The target was a DUF3828 domain-containing protein from Pseudomonas.

Target sequence: MRLHKKVYQALCLSALGLVLLGCSDKASTPQATVKQLADWYLKNGFKEGYSALFNIDDAKPLFDPAIIRLLGQAEAERDRQIKAHPEDKPPFVDNMFITGFQDRVDRYRITDTHQWGEIAHSQLAWSTLGDSTFNDTKVLLRKTPEGWRITDIIYDENHPAHRLTEALKIDR

Starting minibinder sequence: NIFDFFSNEELVSILKYVVRKIRRKLSGKDGEADPEGQPGEPNYTLDQLLEQYDYTSALLKKRDPKLYQEFLAVVAAQ

The two are predicted to dock like this:
Amino acid sequence: MRLHKKVYQALCLSALGLVLLGCSDKASTPQATVKQLADWYLKNGFKEGYSALFNIDDAKPLFDPAIIRLLGQAEAERDRQIKAHPEDKPPFVDNMFITGFQDRVDRYRITDTHQWGEIAHSQLAWSTLGDSTFNDTKVLLRKTPEGWRITDIIYDENHPAHRLTEALKIDR
Amino acid sequence: NIFDFFSNEELVSILKYVVRKIRRKLSGKDGEADPEGQPGEPNYTLDQLLEQYDYTSALLKKRDPKLYQEFLAVVAAQ
Repeated sequence: MRLHKKVYQALCLSALGLVLLGCSDKASTPQATVKQLADWYLKNGFKEGYSALFNIDDAKPLFDPAIIRLLGQAEAERDRQIKAHPEDKPPFVDNMFITGFQDRVDRYRITDTHQWGEIAHSQLAWSTLGDSTFNDTKVLLRKTPEGWRITDIIYDENHPAHRLTEALKIDR
Repeated sequence: NIFDFFSNEELVSILKYVVRKIRRKLSGKDGEADPEGQPGEPNYTLDQLLEQYDYTSALLKKRDPKLYQEFLAVVAAQ
């Protein structure tokens, strides 16, 4: 049995594997990450009456590790408040931290994406049910070895927190 | 402005990129493959890069003068 056939097959599989890893949507553009967030939110942000934070585990890979930590702290505080004060509305159960407003949305547009090496921002605009107008957010991103990851979401100027990283803080 | 929301370290990353791209334009290398480039990155004009440099460097200088001076030293050493 010729040993070089097994080596040749291993080299071909390695080359194919490298090509597949290099073509991941998460590795390619800031817009691809923003699209994945928006698609996830339309599918899961209002799933079965839950807020986006109850379904956030599937979206966590889209975020920078610093944001994942803030999300985890917000989840823990929500769960603590539910346990301690079951008759009160807990924190972090509305959808204001993804879109910057509570209304259900049914559409989005990604309109302006700007990038400088490993830093980017992208405009993500949402439309509410029955509304022809769009409401803007801006998504900040950083390139990592795993792909473009969200480092913040900037709400419109009227939002009390202004940005996701402020909205997720326990004591504001 | 959206740049107000970037961290000082992110502003430095933008500035280093912009300086590198300006140098490529001035040396005539912008038609060559950029080994440090990102897939799908825009091809900014020299005027766009210079405008971005002016705005971003002024913002960093105002917010963190010490980090701004460190950035200048790094790019001067090339």

All structures and binding outcomes described here were predicted by computation, and none was measured in an experiment.

## Step 1: E10F

E10F put an aromatic ring in the binder's first helix, where Glu10 had rested against target Ile119. Predicted affinity was far lower than for the starting design, which remained the incumbent. The variant could not be placed reliably on the target. Although Ile119 is hydrophobic, a bulky, wholly nonpolar ring may have been a poor fit beside it.

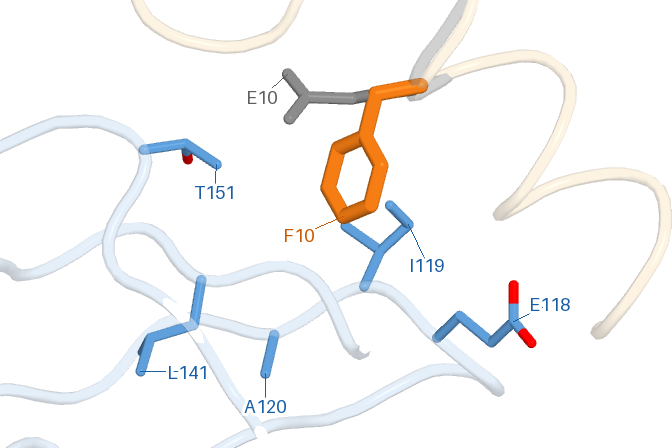
E10F laid onto the earlier pose near target Glu118, Ile119 and Thr151, with the old side chain gray, the new one orange and target residues blue. In every panel, a dashed line is a polar contact in that particular model; the discussion ignores those that don't recur across predictions.

## Step 2: G40N

Binder Gly40, a loop residue, only grazed target Gln115. G40N was computed to be favorable, and the variant became the incumbent. Asn40 made marginal contact with target Thr29 as well as Gln115. Such light contacts explained little, though replacing glycine may have restrained the loop.

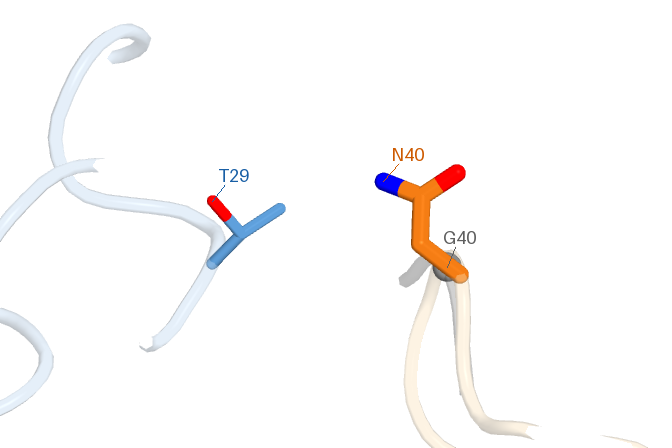
G40N beside target Thr29.

## Step 3: N40Y

N40Y enlarged the same binder loop residue, which lay at the fringe of target Thr29 and Gln115. Predicted affinity was essentially unchanged, so Asn40 was retained. Tyr40 made fuller contact with Thr29 and none with Gln115. The position apparently had room for a ring but gained nothing from it.

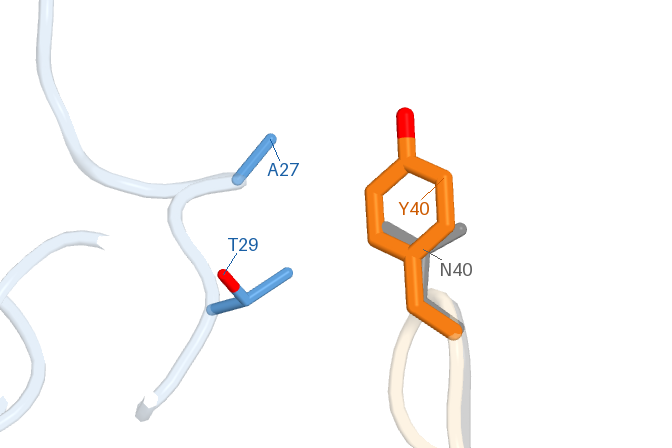
N40Y with target Ala27 and Thr29.

## Step 4: E10H

E10H exchanged the binder glutamate lying against target Ile119 for histidine. The replacement gave higher predicted affinity and joined Asn40 in the incumbent.

His10 kept the Ile119 contact and reached target Thr151. Binder Phe5 gained target Lys138 and stopped packing against Arg163, binder Phe6 traded His121 for Ala120, and binder Ile2 left Leu140. Since phenylalanine had fared badly here, a ring alone was not enough. The smaller, polar imidazole probably suited a site bordered by both isoleucine and threonine.

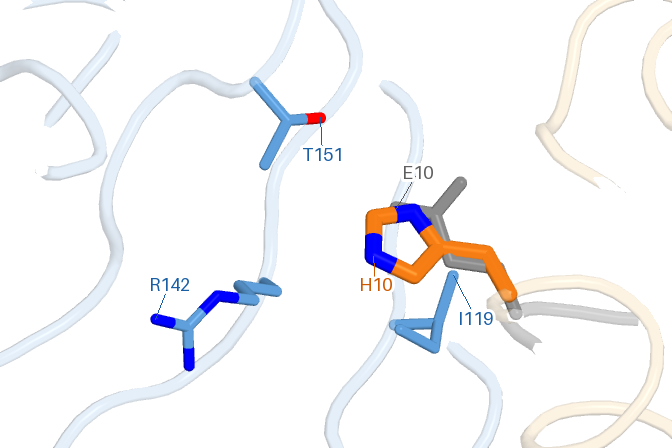
E10H among target Ile119, Arg142 and Thr151.

## Step 5: F5Y

F5Y added a hydroxyl to Phe5, in the binder's N-terminal loop. This residue contacted target Lys138, Ile154, Glu157 and Pro160 and formed a backbone hydrogen bond with Arg163. The replacement was computed to be strongly unfavorable and was discarded.

Tyr5 touched only Ile154 and Arg163, without the hydrogen bond. Target Trp116 also lost its contact with binder Phe6 and its hydrogen bond with binder Gln52. The site may have been unable to accommodate a polar group at the ring's tip.

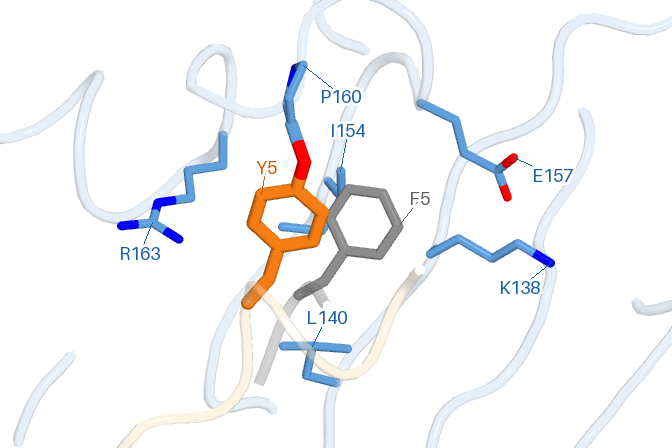
F5Y with target Lys138, Ile154, Glu157, Pro160 and Arg163.

## Step 6: Y17W

Binder Tyr17, in the first helix, lay against target Trp116 and Gly117. With Y17W, predicted affinity was lower, and the incumbent stood. Trp17 kept both partners, but the Gln52 hydrogen bond to target Trp116 disappeared and the binder's N-terminal contacts shifted. The larger ring may have altered how the binder sat around Trp116.

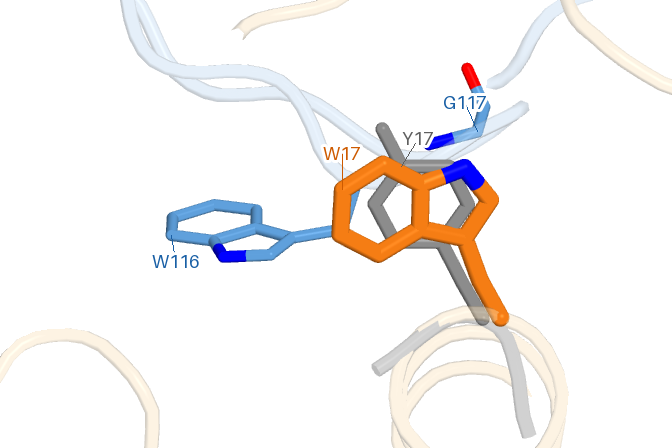
Y17W next to target Trp116 and Gly117.

## Step 7: S13L

S13L placed a larger, hydrophobic side chain in the first helix, where binder Ser13 touched target Ile119. The replacement was computed to be about neutral and was not carried forward. Leu13 contacted the same isoleucine and found no new partner, suggesting that extra nonpolar bulk was tolerated but had little more to cover.

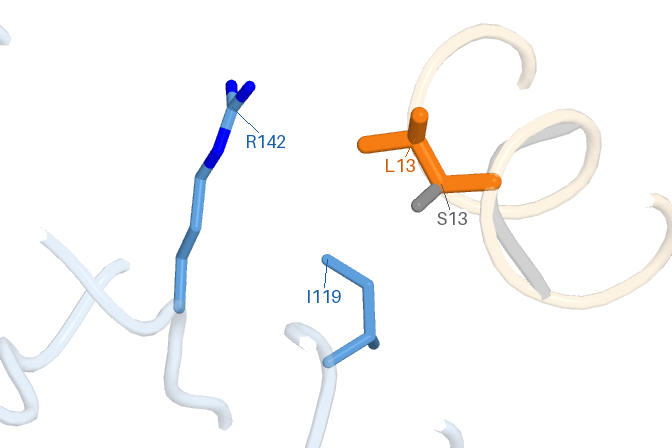
S13L near target Ile119 and Arg142.

## Step 8: F6A

F6A removed the ring of binder Phe6, an N-terminal loop residue in contact with target Trp116, Ile119, Ala120 and Leu140. Predicted affinity fell far below that of the incumbent, which was kept. No dependable binding arrangement emerged. A methyl group presumably could not span this hydrophobic patch, pointing to Phe6 as an anchor.

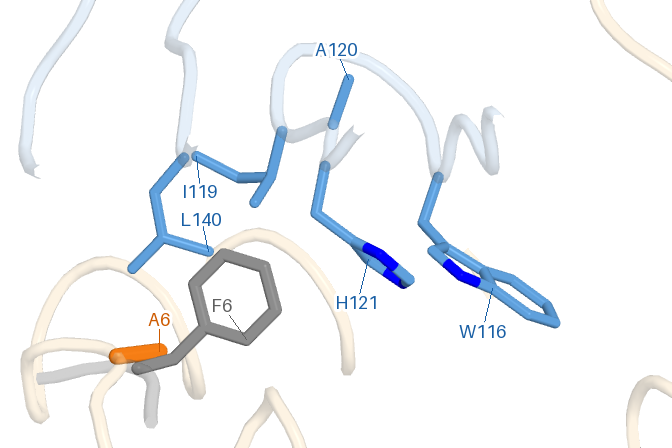
F6A with target Trp116, Ile119, Ala120, His121 and Leu140.

## Step 9: Q52N

Gln52, in the binder's second helix, was hydrogen-bonded to target Trp116, and Q52N shortened it by one methylene. This was computed to be highly unfavorable, so glutamine stayed. The variant's position on the target was uncertain. Asparagine offers the same amide, but it may have been too short to reach the tryptophan.

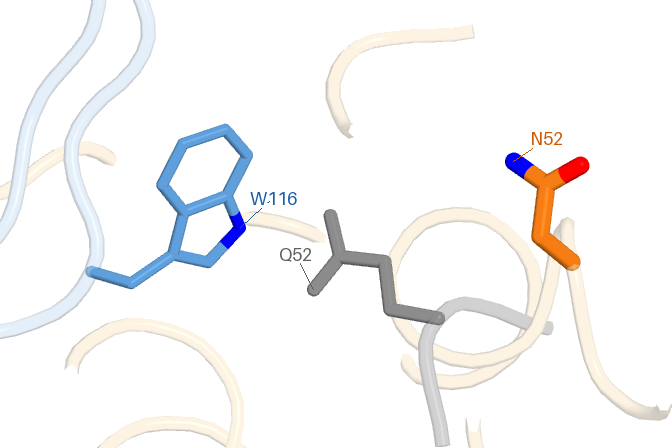
Q52N laid onto the earlier pose beside target Trp116.

## Step 10: V74E

V74E introduced a charge in the binder's third helix, where Val74 had no persistent target contact. Predicted affinity was much lower, and the variant was set aside.

Glu74 likewise made no lasting contact, yet target Trp116 lost its interactions with binder Phe6 and Gln52, and binder Phe5 left target Lys138. Direct contacts could not explain this. The charge may have disturbed the binder's own helix packing and, through it, the interface.

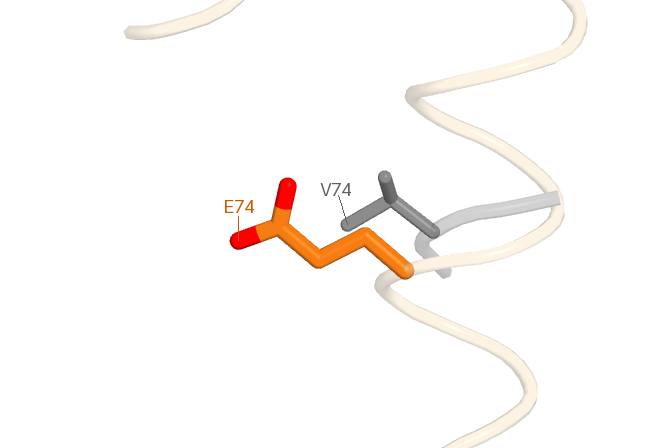
V74E, with no target residue close enough to be drawn.

## Step 11: Y17F

Y17F removed the hydroxyl from the binder ring resting on target Trp116 and Gly117. The replacement was computed to be unfavorable, leaving Tyr17 in the incumbent.

Phe17 retained both contacts, but the Gln52 hydrogen bond to target Trp116 and the Phe5 contact with target Lys138 were lost, as with tryptophan. Tyrosine's size and hydroxyl together may have mattered, although the contacts revealed no specific role for the hydroxyl.

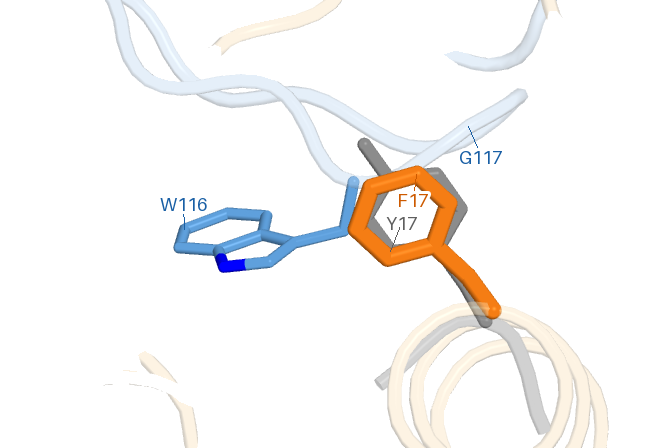
Y17F next to target Trp116 and Gly117.

## Step 12: F3L

Phe3, in the binder's N-terminal loop, leaned on target Trp116, and F3L made it aliphatic. A large drop in predicted affinity followed, and the incumbent was unchanged. Leu3 still touched Trp116, but binder Phe5 lost target Lys138, Glu157 and Pro160. Ring-to-ring contact at position 3 may have helped hold the loop so that Phe5 could seat fully.

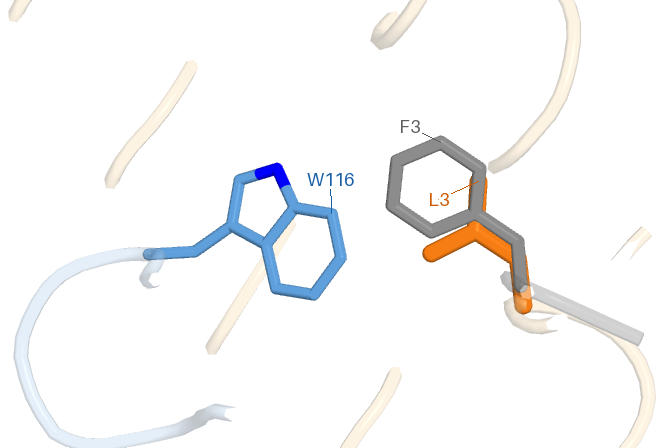
F3L against target Trp116.

## Step 13: F5H

F5H put a smaller, polar ring in place of binder Phe5, whose partners were target Lys138, Ile154, Glu157, Pro160 and Arg163. Predicted affinity was far lower, and the replacement was dropped.

His5 kept Ile154 and the backbone hydrogen bond to Arg163, and formed a further hydrogen bond with that arginine. It lost Lys138, Glu157 and Pro160, as tyrosine had. The added polar interaction apparently could not make up for the lost packing.

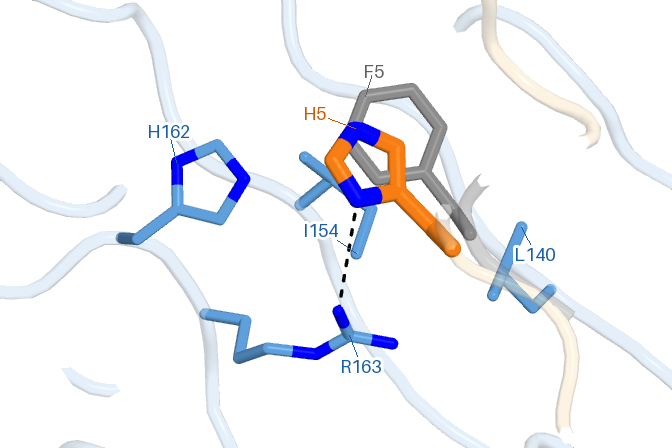
F5H with target Leu140, Ile154, His162 and Arg163, the old binder laid onto the new pose.

## Step 14: I2Q

Binder Ile2, near the start of the chain, contacted target His121 and Lys138. I2Q was computed to be strongly unfavorable and was not adopted. The variant had no well-defined placement on the target. Despite their polar groups, the histidine ring and lysine chain offer surfaces for packing, which a branched hydrophobic residue probably covered better than glutamine.

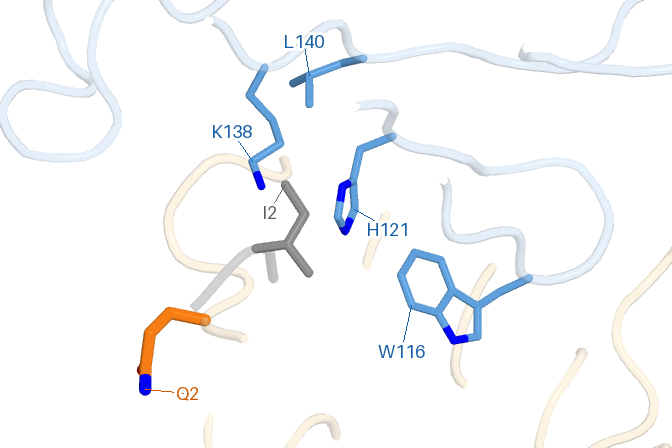
I2Q near target Trp116, His121, Lys138 and Leu140.

## Step 15: F6I

F6I substituted a branched hydrophobic side chain for the binder ring spanning target Trp116, Ile119, Ala120 and Leu140. The incumbent was retained, as predicted affinity was much lower. As with alanine, the complex could not be modelled with confidence. Hydrophobicity alone thus seemed insufficient, and the patch probably needed the reach and flat face of phenylalanine.

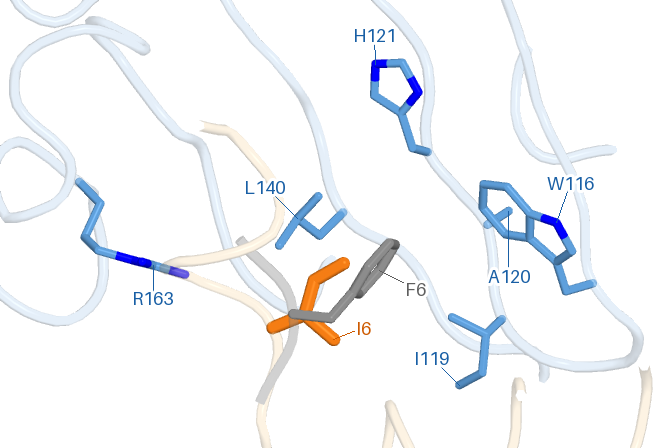
F6I laid onto the earlier pose among target Trp116, Ile119, Ala120, His121 and Leu140.

## Step 16: E41H

Binder Glu41, a loop residue, brushed target Gln115 and Gly117. E41H was computed to be unfavorable, and glutamate was kept. His41 sat more firmly against Gln115 but no longer reached Gly117, while binder Phe5 lost target Lys138. These contacts gave no clear reason for the outcome, though the lost negative charge may have contributed.

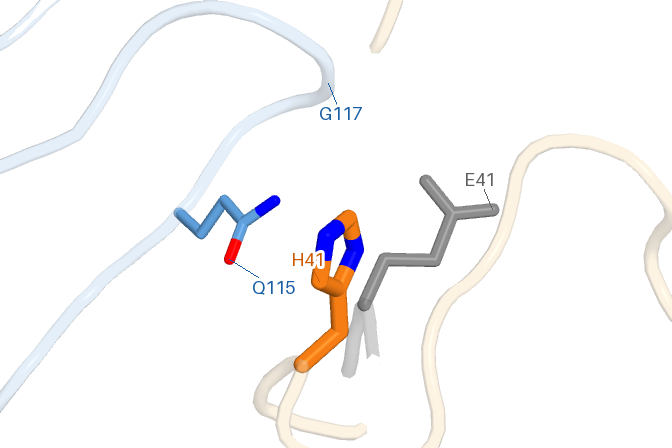
E41H near target Gln115 and Gly117.

## Step 17: F5W

F5W enlarged binder Phe5 at its site among target Lys138, Ile154, Glu157, Pro160 and Arg163. Predicted affinity was lower, though the penalty was smaller than for tyrosine or histidine, and Phe5 stayed.

Trp5 lost Lys138 but kept the other partners and the backbone hydrogen bond. Binder Phe6 left target Trp116 and Ala120, and the Gln52 hydrogen bond to Trp116 was lost. The largely nonpolar indole seemed to preserve most local packing while displacing its neighbor.

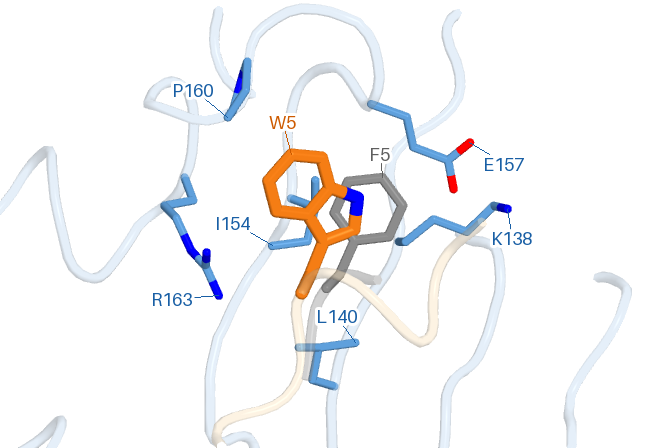
F5W with target Lys138, Ile154, Glu157, Pro160 and Arg163.

## Step 18: I14L

I14L moved the side-chain branch of binder Ile14, a first-helix residue touching target Trp116 and Ile119. The replacement was computed to be unfavorable and was not retained.

Leu14 kept only Trp116. Binder Val18 came into contact with that tryptophan as Phe6 left it, and Phe5 lost both its Lys138 contact and its backbone hydrogen bond to target Arg163. Isoleucine's shape probably let it bridge Trp116 and Ile119 in a way its isomer could not.

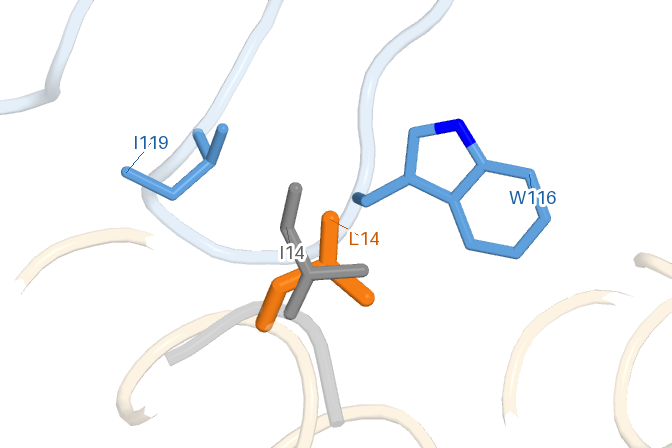
I14L with target Trp116 and Ile119.

## Final design

The best design was the incumbent from step 4, carrying E10H/G40N. Its predicted affinity was higher than that of the starting design, and its interface was modelled with confidence.

Final sequence: NIFDFFSNEHLVSILKYVVRKIRRKLSGKDGEADPEGQPNEPNYTLDQLLEQYDYTSALLKKRDPKLYQEFLAVVAAQ

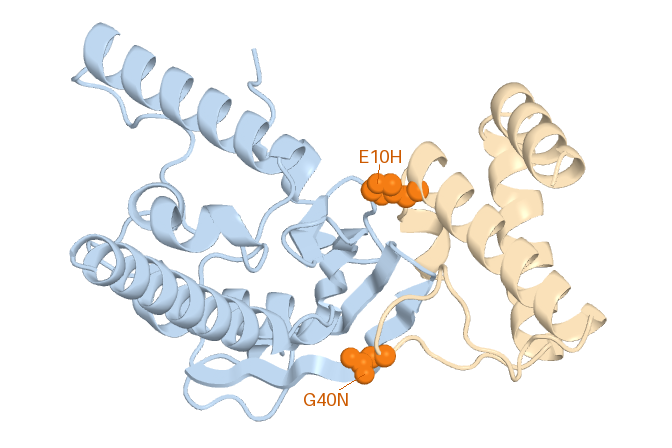
The whole final complex, with the target pale blue, the binder pale orange and the side chains that differ from the start shown as orange spheres.

## What the target favored

The predictions favored a binder that enclosed target Trp116 and covered the neighboring strand surface. The N-terminal loop carried much of this interface. It called for a hydrophobic Ile2 against target His121 and Lys138, an aromatic Phe3 on Trp116, a nonpolar Phe5 ring among Lys138, Ile154, Glu157 and Pro160, and Phe6 across Trp116, Ile119, Ala120 and Leu140.

In the helices, the preferred residues were a small polar ring, His10, at target Ile119 and Thr151, a beta-branched Ile14 between Trp116 and Ile119, Tyr17 over Trp116 and Gly117, and Gln52, long enough to hydrogen-bond to Trp116. Asparagine or tyrosine served at position 40, and serine or leucine at position 13. Binder Gln38 and Tyr44 formed hydrogen bonds to target Lys143 and the Gln115 backbone, respectively, and Pro42 rested on Gln115, but none of these binder residues was varied.

The predictions argued against polar replacements at binder positions 2 and 5, aliphatic ones at 3 and 6, phenylalanine at 10, histidine at 41 and a negative charge at 74, away from the interface. Around target Trp116, even conservative replacements lowered predicted affinity, so exact side-chain length and shape appeared to matter as much as chemical class.